# Editing a nanobody against an ArsR family regulator

The target is an ArsR family transcriptional regulator from Methanomicrobia.

Target sequence: MNSSLNDINYEKLEKLPPSAKLVFKTLEANGQMTQKDIIRETILPSRTVRYALNRLKEEKILLERFYFLDSRQSLYEIKRPMSNALAV

Starting nanobody, numbered sequentially along the chain: EVQLVESGGGLVQPGGSLRLSCAASGFEFKKYFMSWVRQAPGKGLEWVATIRPRGGRADYVDSVKGRFTISRDNAKKSLYLQMNSLRAEDTAVYYCARPGYYPDEADYRGQGTLVTVSS

Predicted starting complex, target first:
């Protein structure tokens, strides 16, 4: 429904380094992922993935929550419009 | 609304097998980690297995490794648990679970399906 959120994300993404763009596209395609999942899928060094995730968090593109089975890990996903969070 | 409906439980002898199913609706099933958790009589909830949104990698509690297999069919919005070599200690109500959307939100789960492993 809210296409303006998608436009804002892509505008923010344009300013970010290639690693952040790759991490964003990976989350967009796969849904929720841990940092280890992202490292495995992107084949980026762990420090690079952490940096990319921090940049995306700074731009408020990500949701981060504790992984409920191991609170030392986080689950990451791309923020969605409020209406999408309530809808099917 | 998020709905999770478990089925496939029943009475089985030790060494037997059962396949549990969970029908999901009300959310983008393919975007979420999904888990099975269980509650034995008089005990708290125990995590059993978790599978990534696109399938593939899964994690299991040590007591079921090699015996249980979690799987999903994203086209059918369904989660499965194949339980082989069942033991008496596997007796429990089994629940399909999805993590809450926000960090402090409780997990969603269904009403559960009872598995009884008894001679």
């Amino acid at each position: 429904m809210n296409s303006s959120l998608n436009d804002i994300n892509y505008e923010k993404l344009e300013k970010l380094p290639p690693s952040a763009k790759l991490v964003f596209k990976t989350l967009e395609a796969n849904g929720q992922m841990t940092q280890k999942d992202i490292i495995r899928e992107t084949i980026l060094p762990s420090r690079t993935v952490r940096y990319a995730l921090n940049r995306l968090k700074e731009e408020k593109i990500l949701l981060e929550r504790f992984y409920f089975l191991d609170s030392r890990q986080s689950l990451y996903e791309i923020k969605r419009p409020m209406s999408n969070a309530l809808a099917v | 609304e998020v709905q999770l409906v478990e089925s496939g439980g029943g009475l089985v002898q030790p060494g037997g097998s059962l396949r549990l199913s969970c029908a999901a609706s009300g959310f983008e099933f393919k975007k979420y980690f999904m888990s099975w958790v269980r509650q034995a009589p008089g005990k708290g909830l125990e995590w059993v297995a978790t599978i990534r949104p696109r399938g593939g990698r899964a994690d299991y509690v040590d007591s079921v490794k090699g015996r249980f297999t979690i799987s999903r069919d994203n086209a059918k919005k369904s989660l499965y648990l194949q339980m082989n070599s069942l033991r008496a200690e596997d007796t429990a109500v089994y629940y399909c679970a999805r993590p809450g959307y926000y960090p402090d939100e409780a997990d969603y789960r269904g009403q559960g399906t009872l598995v009884t492993v008894s001679s």

All structures and outcomes here are computed predictions, not measurements, and real binding may differ.

## P53F and P103Q

What happens when the binder trades two prolines through P53F in CDR2 and P103Q in CDR3? Predicted affinity falls sharply. P53 originally rests against target Q32, while P103 only grazes target E64 and R65. The mutant cannot be placed reliably, so its contacts are unknown. Phenylalanine may crowd the site, or losing proline may loosen either loop. The starting sequence remains the working design.

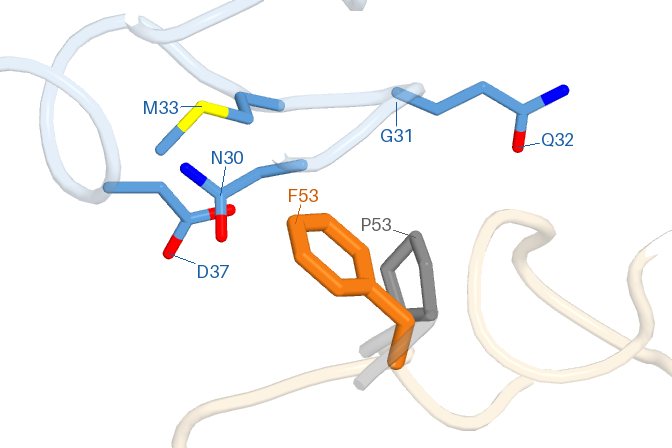
Binder P53F near target Q32 and D37, with the old side chain gray, the new one orange and target residues blue. Dashes in these pictures mark polar contacts in a single prediction; the text goes by what most predictions agree on, which may be fewer bonds.

## F33W and Y101M

How does the binder fare with F33W in CDR1 and Y101M in CDR3? Predicted binding is greatly reduced. F33 nestles against target Q32, Y67 and L75, with a backbone hydrogen bond to Q32, and Y101 lies against target L63 and E77. No dependable complex emerges afterward. Tryptophan could be too large for the space, though Y101M may share the blame.

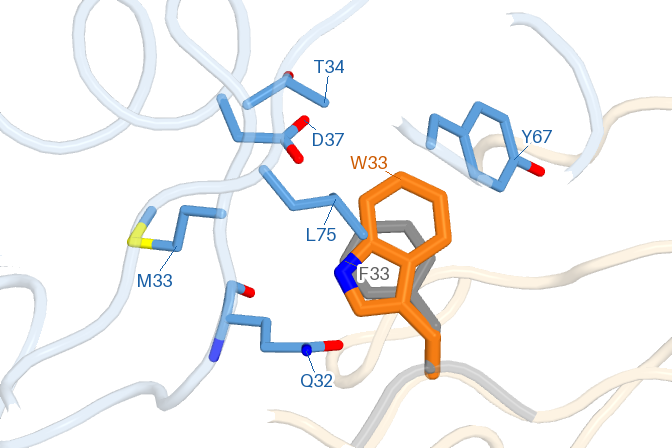
Binder F33W among target Q32, Y67 and L75.

## G26L and F33H

What about G26L and F33H, both in CDR1? The pair brings a steep fall in predicted affinity and leaves the binding arrangement uncertain. G26 has no lasting contact with the target, although glycine may help shape the loop. Histidine keeps a ring at binder position 33, but a polar one, probably a poorer match for target Y67 and L75.

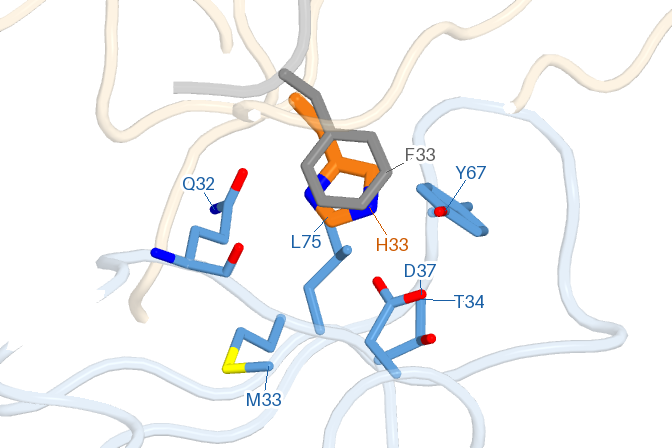
Binder F33H beside target Q32, Y67 and L75.

## K31R and Y32H

Do the CDR1 edits K31R and Y32H make a difference? Predicted binding is essentially unchanged, and neither is kept. Arginine preserves lysine's contacts with target E28, G31 and Q32. It adds a hydrogen bond to the backbone of target L27, but sits near the likewise positive target R80, so gain and cost may cancel. H32 leans on target Q32 just as tyrosine does.

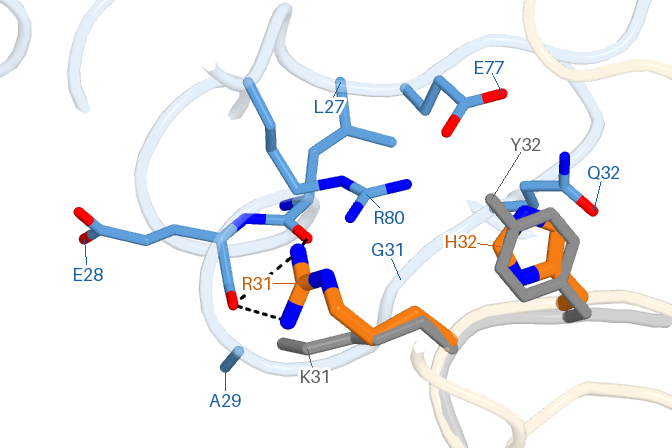
Binder K31R and Y32H with target L27, E28, G31, Q32 and R80.

## F33V, R57M and P103Y

What follows from one edit per CDR: F33V, R57M and P103Y? Predicted binding is reduced. Methionine removes a positive charge beside target R40, and tyrosine replaces a proline at the interface's fringe. Valine, however, may be too short to fill F33's place against target Y67 and L75. Without a trustworthy structure, that remains a guess.

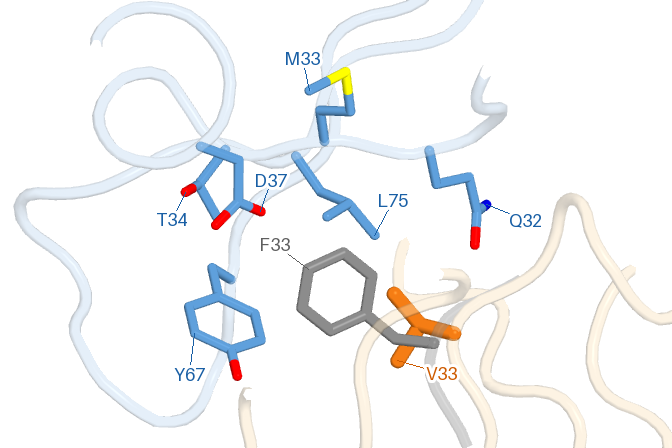
Binder F33V near target Q32, Y67 and L75.

## R52T and P53S

How do R52T and P53S, two small polar replacements in CDR2, perform? Predicted affinity falls, and the binder's placement becomes unclear. R52 forms a salt bridge with target D37 that short, neutral threonine cannot reproduce. Serine also removes the proline ring that meets target Q32. Either loss could matter.

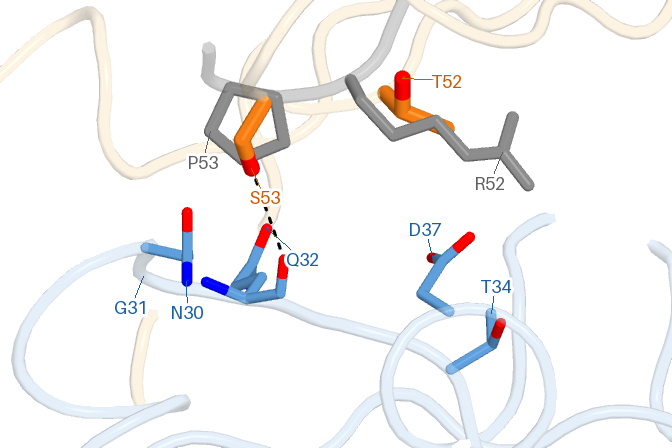
Binder R52T and P53S near target Q32 and D37.

## E28D and G56N

What do E28D in the binder's CDR1 and G56N in CDR2 do? Predicted binding is improved, and this mutant becomes the working design. The shorter aspartate gives up a salt bridge with target R80, and position 56 has no persistent target contact before or after. Elsewhere, binder E105 gains a salt bridge with target R65. That may help, but contacts at the edited sites do not explain the gain.

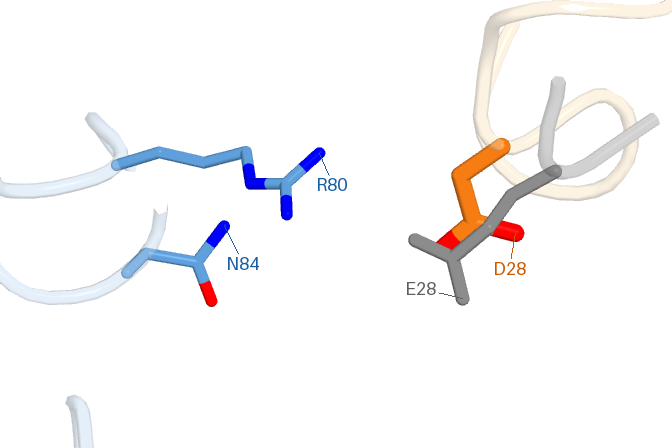
Binder E28D with target R80 and N84.

## R54H and Y101T

How does the working design respond to R54H in CDR2 and Y101T in CDR3? Its predicted affinity falls. Histidine keeps the contacts with target N30 and adds a hydrogen bond to the backbone of target A29, but loses arginine's salt bridge to target E41. T101, replacing a loosely engaged tyrosine, gains a backbone hydrogen bond to target R65, as does binder G100, while the E105 bridge disappears. The lost charge pairs may outweigh the additions.

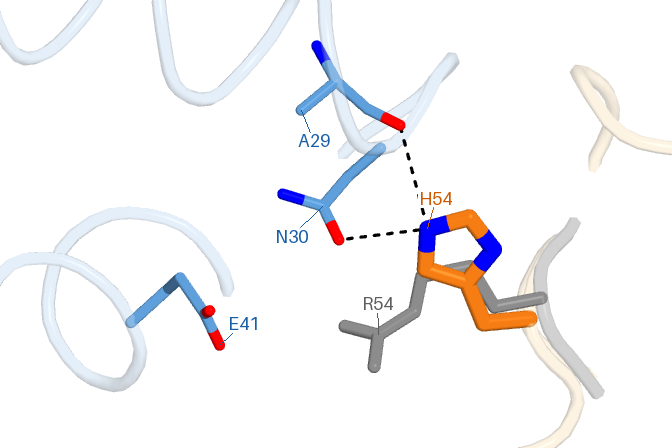
Binder R54H beside target A29, N30 and E41.

## P53S and Y102F

What if P53S is paired with Y102F in CDR3? Predicted binding is reduced. Serine only skims target Q32, where proline sits snugly. Y102 lies against target L63 and R65, whereas phenylalanine, lacking the hydroxyl, merely brushes target F66. Binder Y101 settles against target R65, apparently without making up for the looser fit at both edited sites.

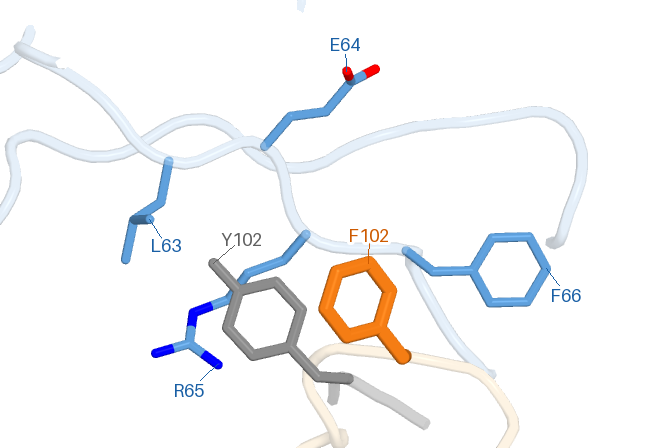
Binder Y102F near target L63, R65 and F66.

## Y32K, R57W and G100L

Where do Y32K, R57W and G100L take the design? Predicted affinity drops steeply, with no reliable complex to inspect. The edits remove a CDR1 ring from target Q32, put a bulky CDR2 residue where arginine neighbors target R40, and enlarge a CDR3 glycine close to target R65, F66, F68 and L75. Crowding is plausible, but no single edit can be blamed.

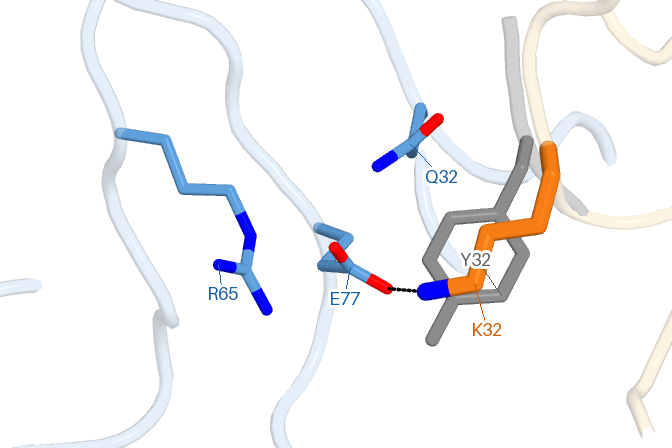
Binder Y32K with target Q32, R65 and E77.

## P53I and R57Q

What is the effect of P53I and R57Q in CDR2? Predicted binding is much reduced, and the new contacts cannot be read with confidence. Glutamine should ease repulsion from target R40, yet any benefit is swamped. Isoleucine may fail to copy proline's backbone constraint and fit against target Q32, or R57 may be more useful than its charge suggests.

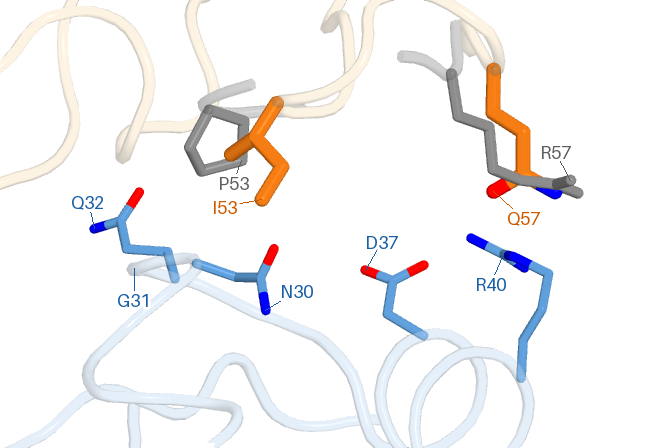
Binder P53I and R57Q near target Q32, D37 and R40.

## K31Y, R98S and A106P

How does K31Y in CDR1 combine with R98S and A106P in CDR3? Predicted affinity rises, and all three enter the working design. Tyrosine retains the contact with target G31 and the backbone hydrogen bond with target Q32, and now also lies against target R80. An aromatic ring plausibly suits that arginine better than a positive lysine does.

Serine removes a like charge near target R65, and proline may stiffen CDR3, though neither steadily touches the target. Binder E105 loses its salt bridge. The credit cannot be divided among the edits.

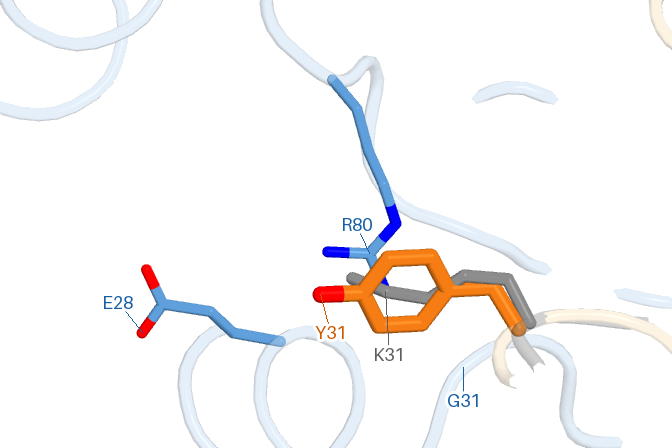
Binder K31Y beside target E28, G31 and R80.

## Y31R, Y101D and D107F

What comes of redistributing charge with Y31R, Y101D and D107F? Predicted binding is about the same, so the working design stands. R31 exchanges the contact with target R80 for hydrogen bonds to the backbone of target L27 and E28. In CDR3, D107F gives up a salt bridge with target R65 to meet target F68, while D101 takes over the bridge. These trades seem to balance.

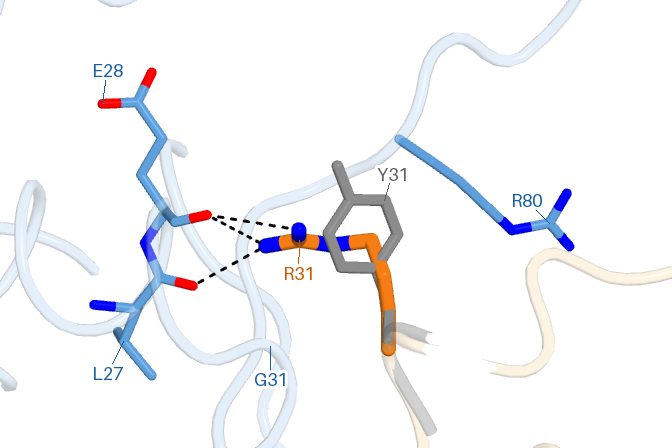
Binder Y31R with target L27, E28, G31 and R80.

## P53I, G100Q and Y101L

How does the binder handle P53I, G100Q and Y101L? There is a large fall in predicted affinity, and no convincing placement. In the working design, P53 fits against target G31 and Q32, G100 makes a backbone hydrogen bond to target R65, and Y101 hardly reaches the target. Replacing both proline and glycine could distort the two loops.

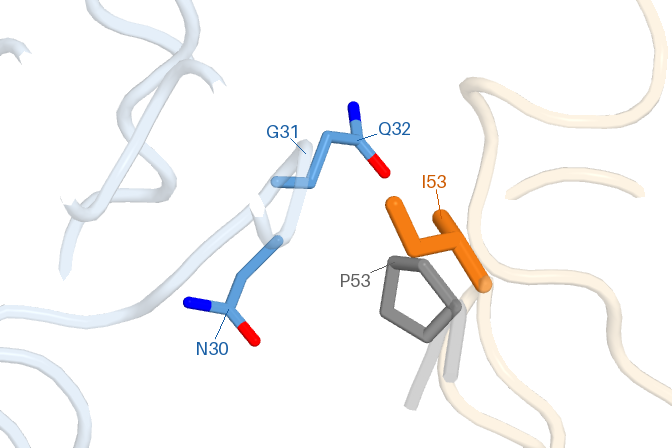
Binder P53I beside target N30, G31 and Q32.

## Y31R, F33W and R52Q

And if Y31R comes with F33W and R52Q? Predicted binding is heavily reduced, leaving the complex unresolved. Y31R appears in the earlier neutral mutant, so suspicion leans toward its partners. Tryptophan may disrupt F33's fit among target Q32, T34, Y67 and L75, and glutamine lacks the charge for R52's bridge to target D37.

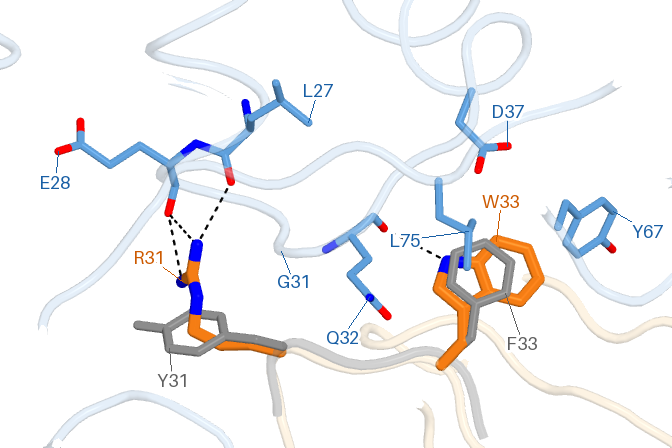
Binder Y31R and F33W near target E28, Q32, Y67 and L75.

## S98R and Y101T

What happens when S98R restores the original arginine alongside Y101T? Predicted binding is greatly improved, and both edits are kept. Position 98 has no stable target contact either way. T101 sits against target F66, whereas tyrosine only brushes target R80 and M82. The whole binder shifts, bringing its F33 and T50 against target F68 and its D59 against target L69.

Fuller coverage of this hydrophobic stretch may explain the gain. Yet Y101T with R54H reduces predicted binding in an earlier background, so threonine is no guarantee.

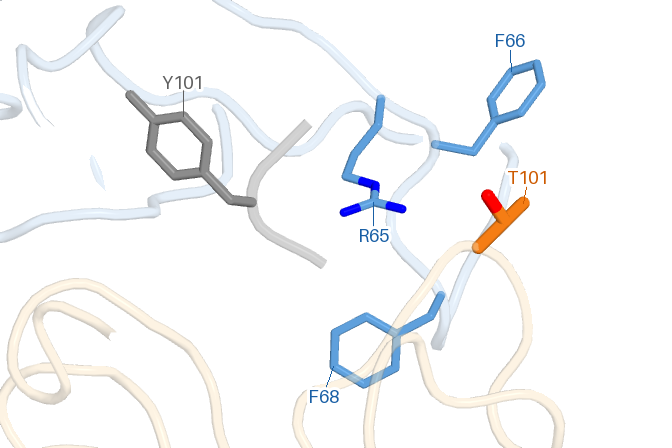
Binder Y101T near target R65, F66 and F68, with the old binder laid onto the new pose.

## The resulting design

The mutant with S98R and Y101T is the best overall. It differs from the start by E28D, K31Y, G56N, Y101T and A106P, with greatly improved predicted binding and a confidently modelled interface.

Final sequence: EVQLVESGGGLVQPGGSLRLSCAASGFDFKYYFMSWVRQAPGKGLEWVATIRPRGNRADYVDSVKGRFTISRDNAKKSLYLQMNSLRAEDTAVYYCARPGTYPDEPDYRGQGTLVTVSS

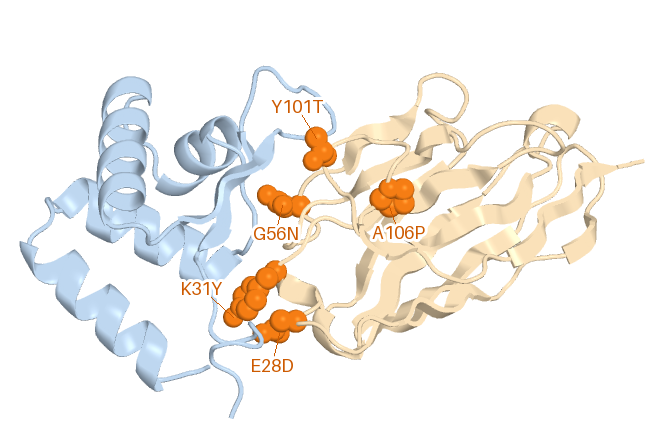
The whole final complex, with the target pale blue, the binder pale orange and side chains that differ from the start as orange spheres.

## What this target wants from a binder

Around target G31 and Q32, the predictions favor backbone hydrogen bonds from binder positions 31 and 33, supported by F33 and P53. Every mutant replacing that phenylalanine or proline has reduced predicted binding, although each carries other edits too. Position 31 is more forgiving, accepting lysine, arginine or the tyrosine that reaches target R80. Position 32 accommodates a tyrosine or histidine ring.

The target's charged residues call for opposite charges: binder R52 for target D37, R54 for target E41, and a CDR3 acid, here D107, for target R65. Binder R57 sits near target R40 despite their like charges, and no mutant replacing it improves predicted binding.

Finally, the predictions favor covering target F66, F68 and L69 with the binder's compact T50, D59, P99, T101 and P103, alongside the aromatic F33 and framework W47. They argue against resizing F33, replacing P53, removing the arginines at 52 and 54, or putting a large side chain in place of G100.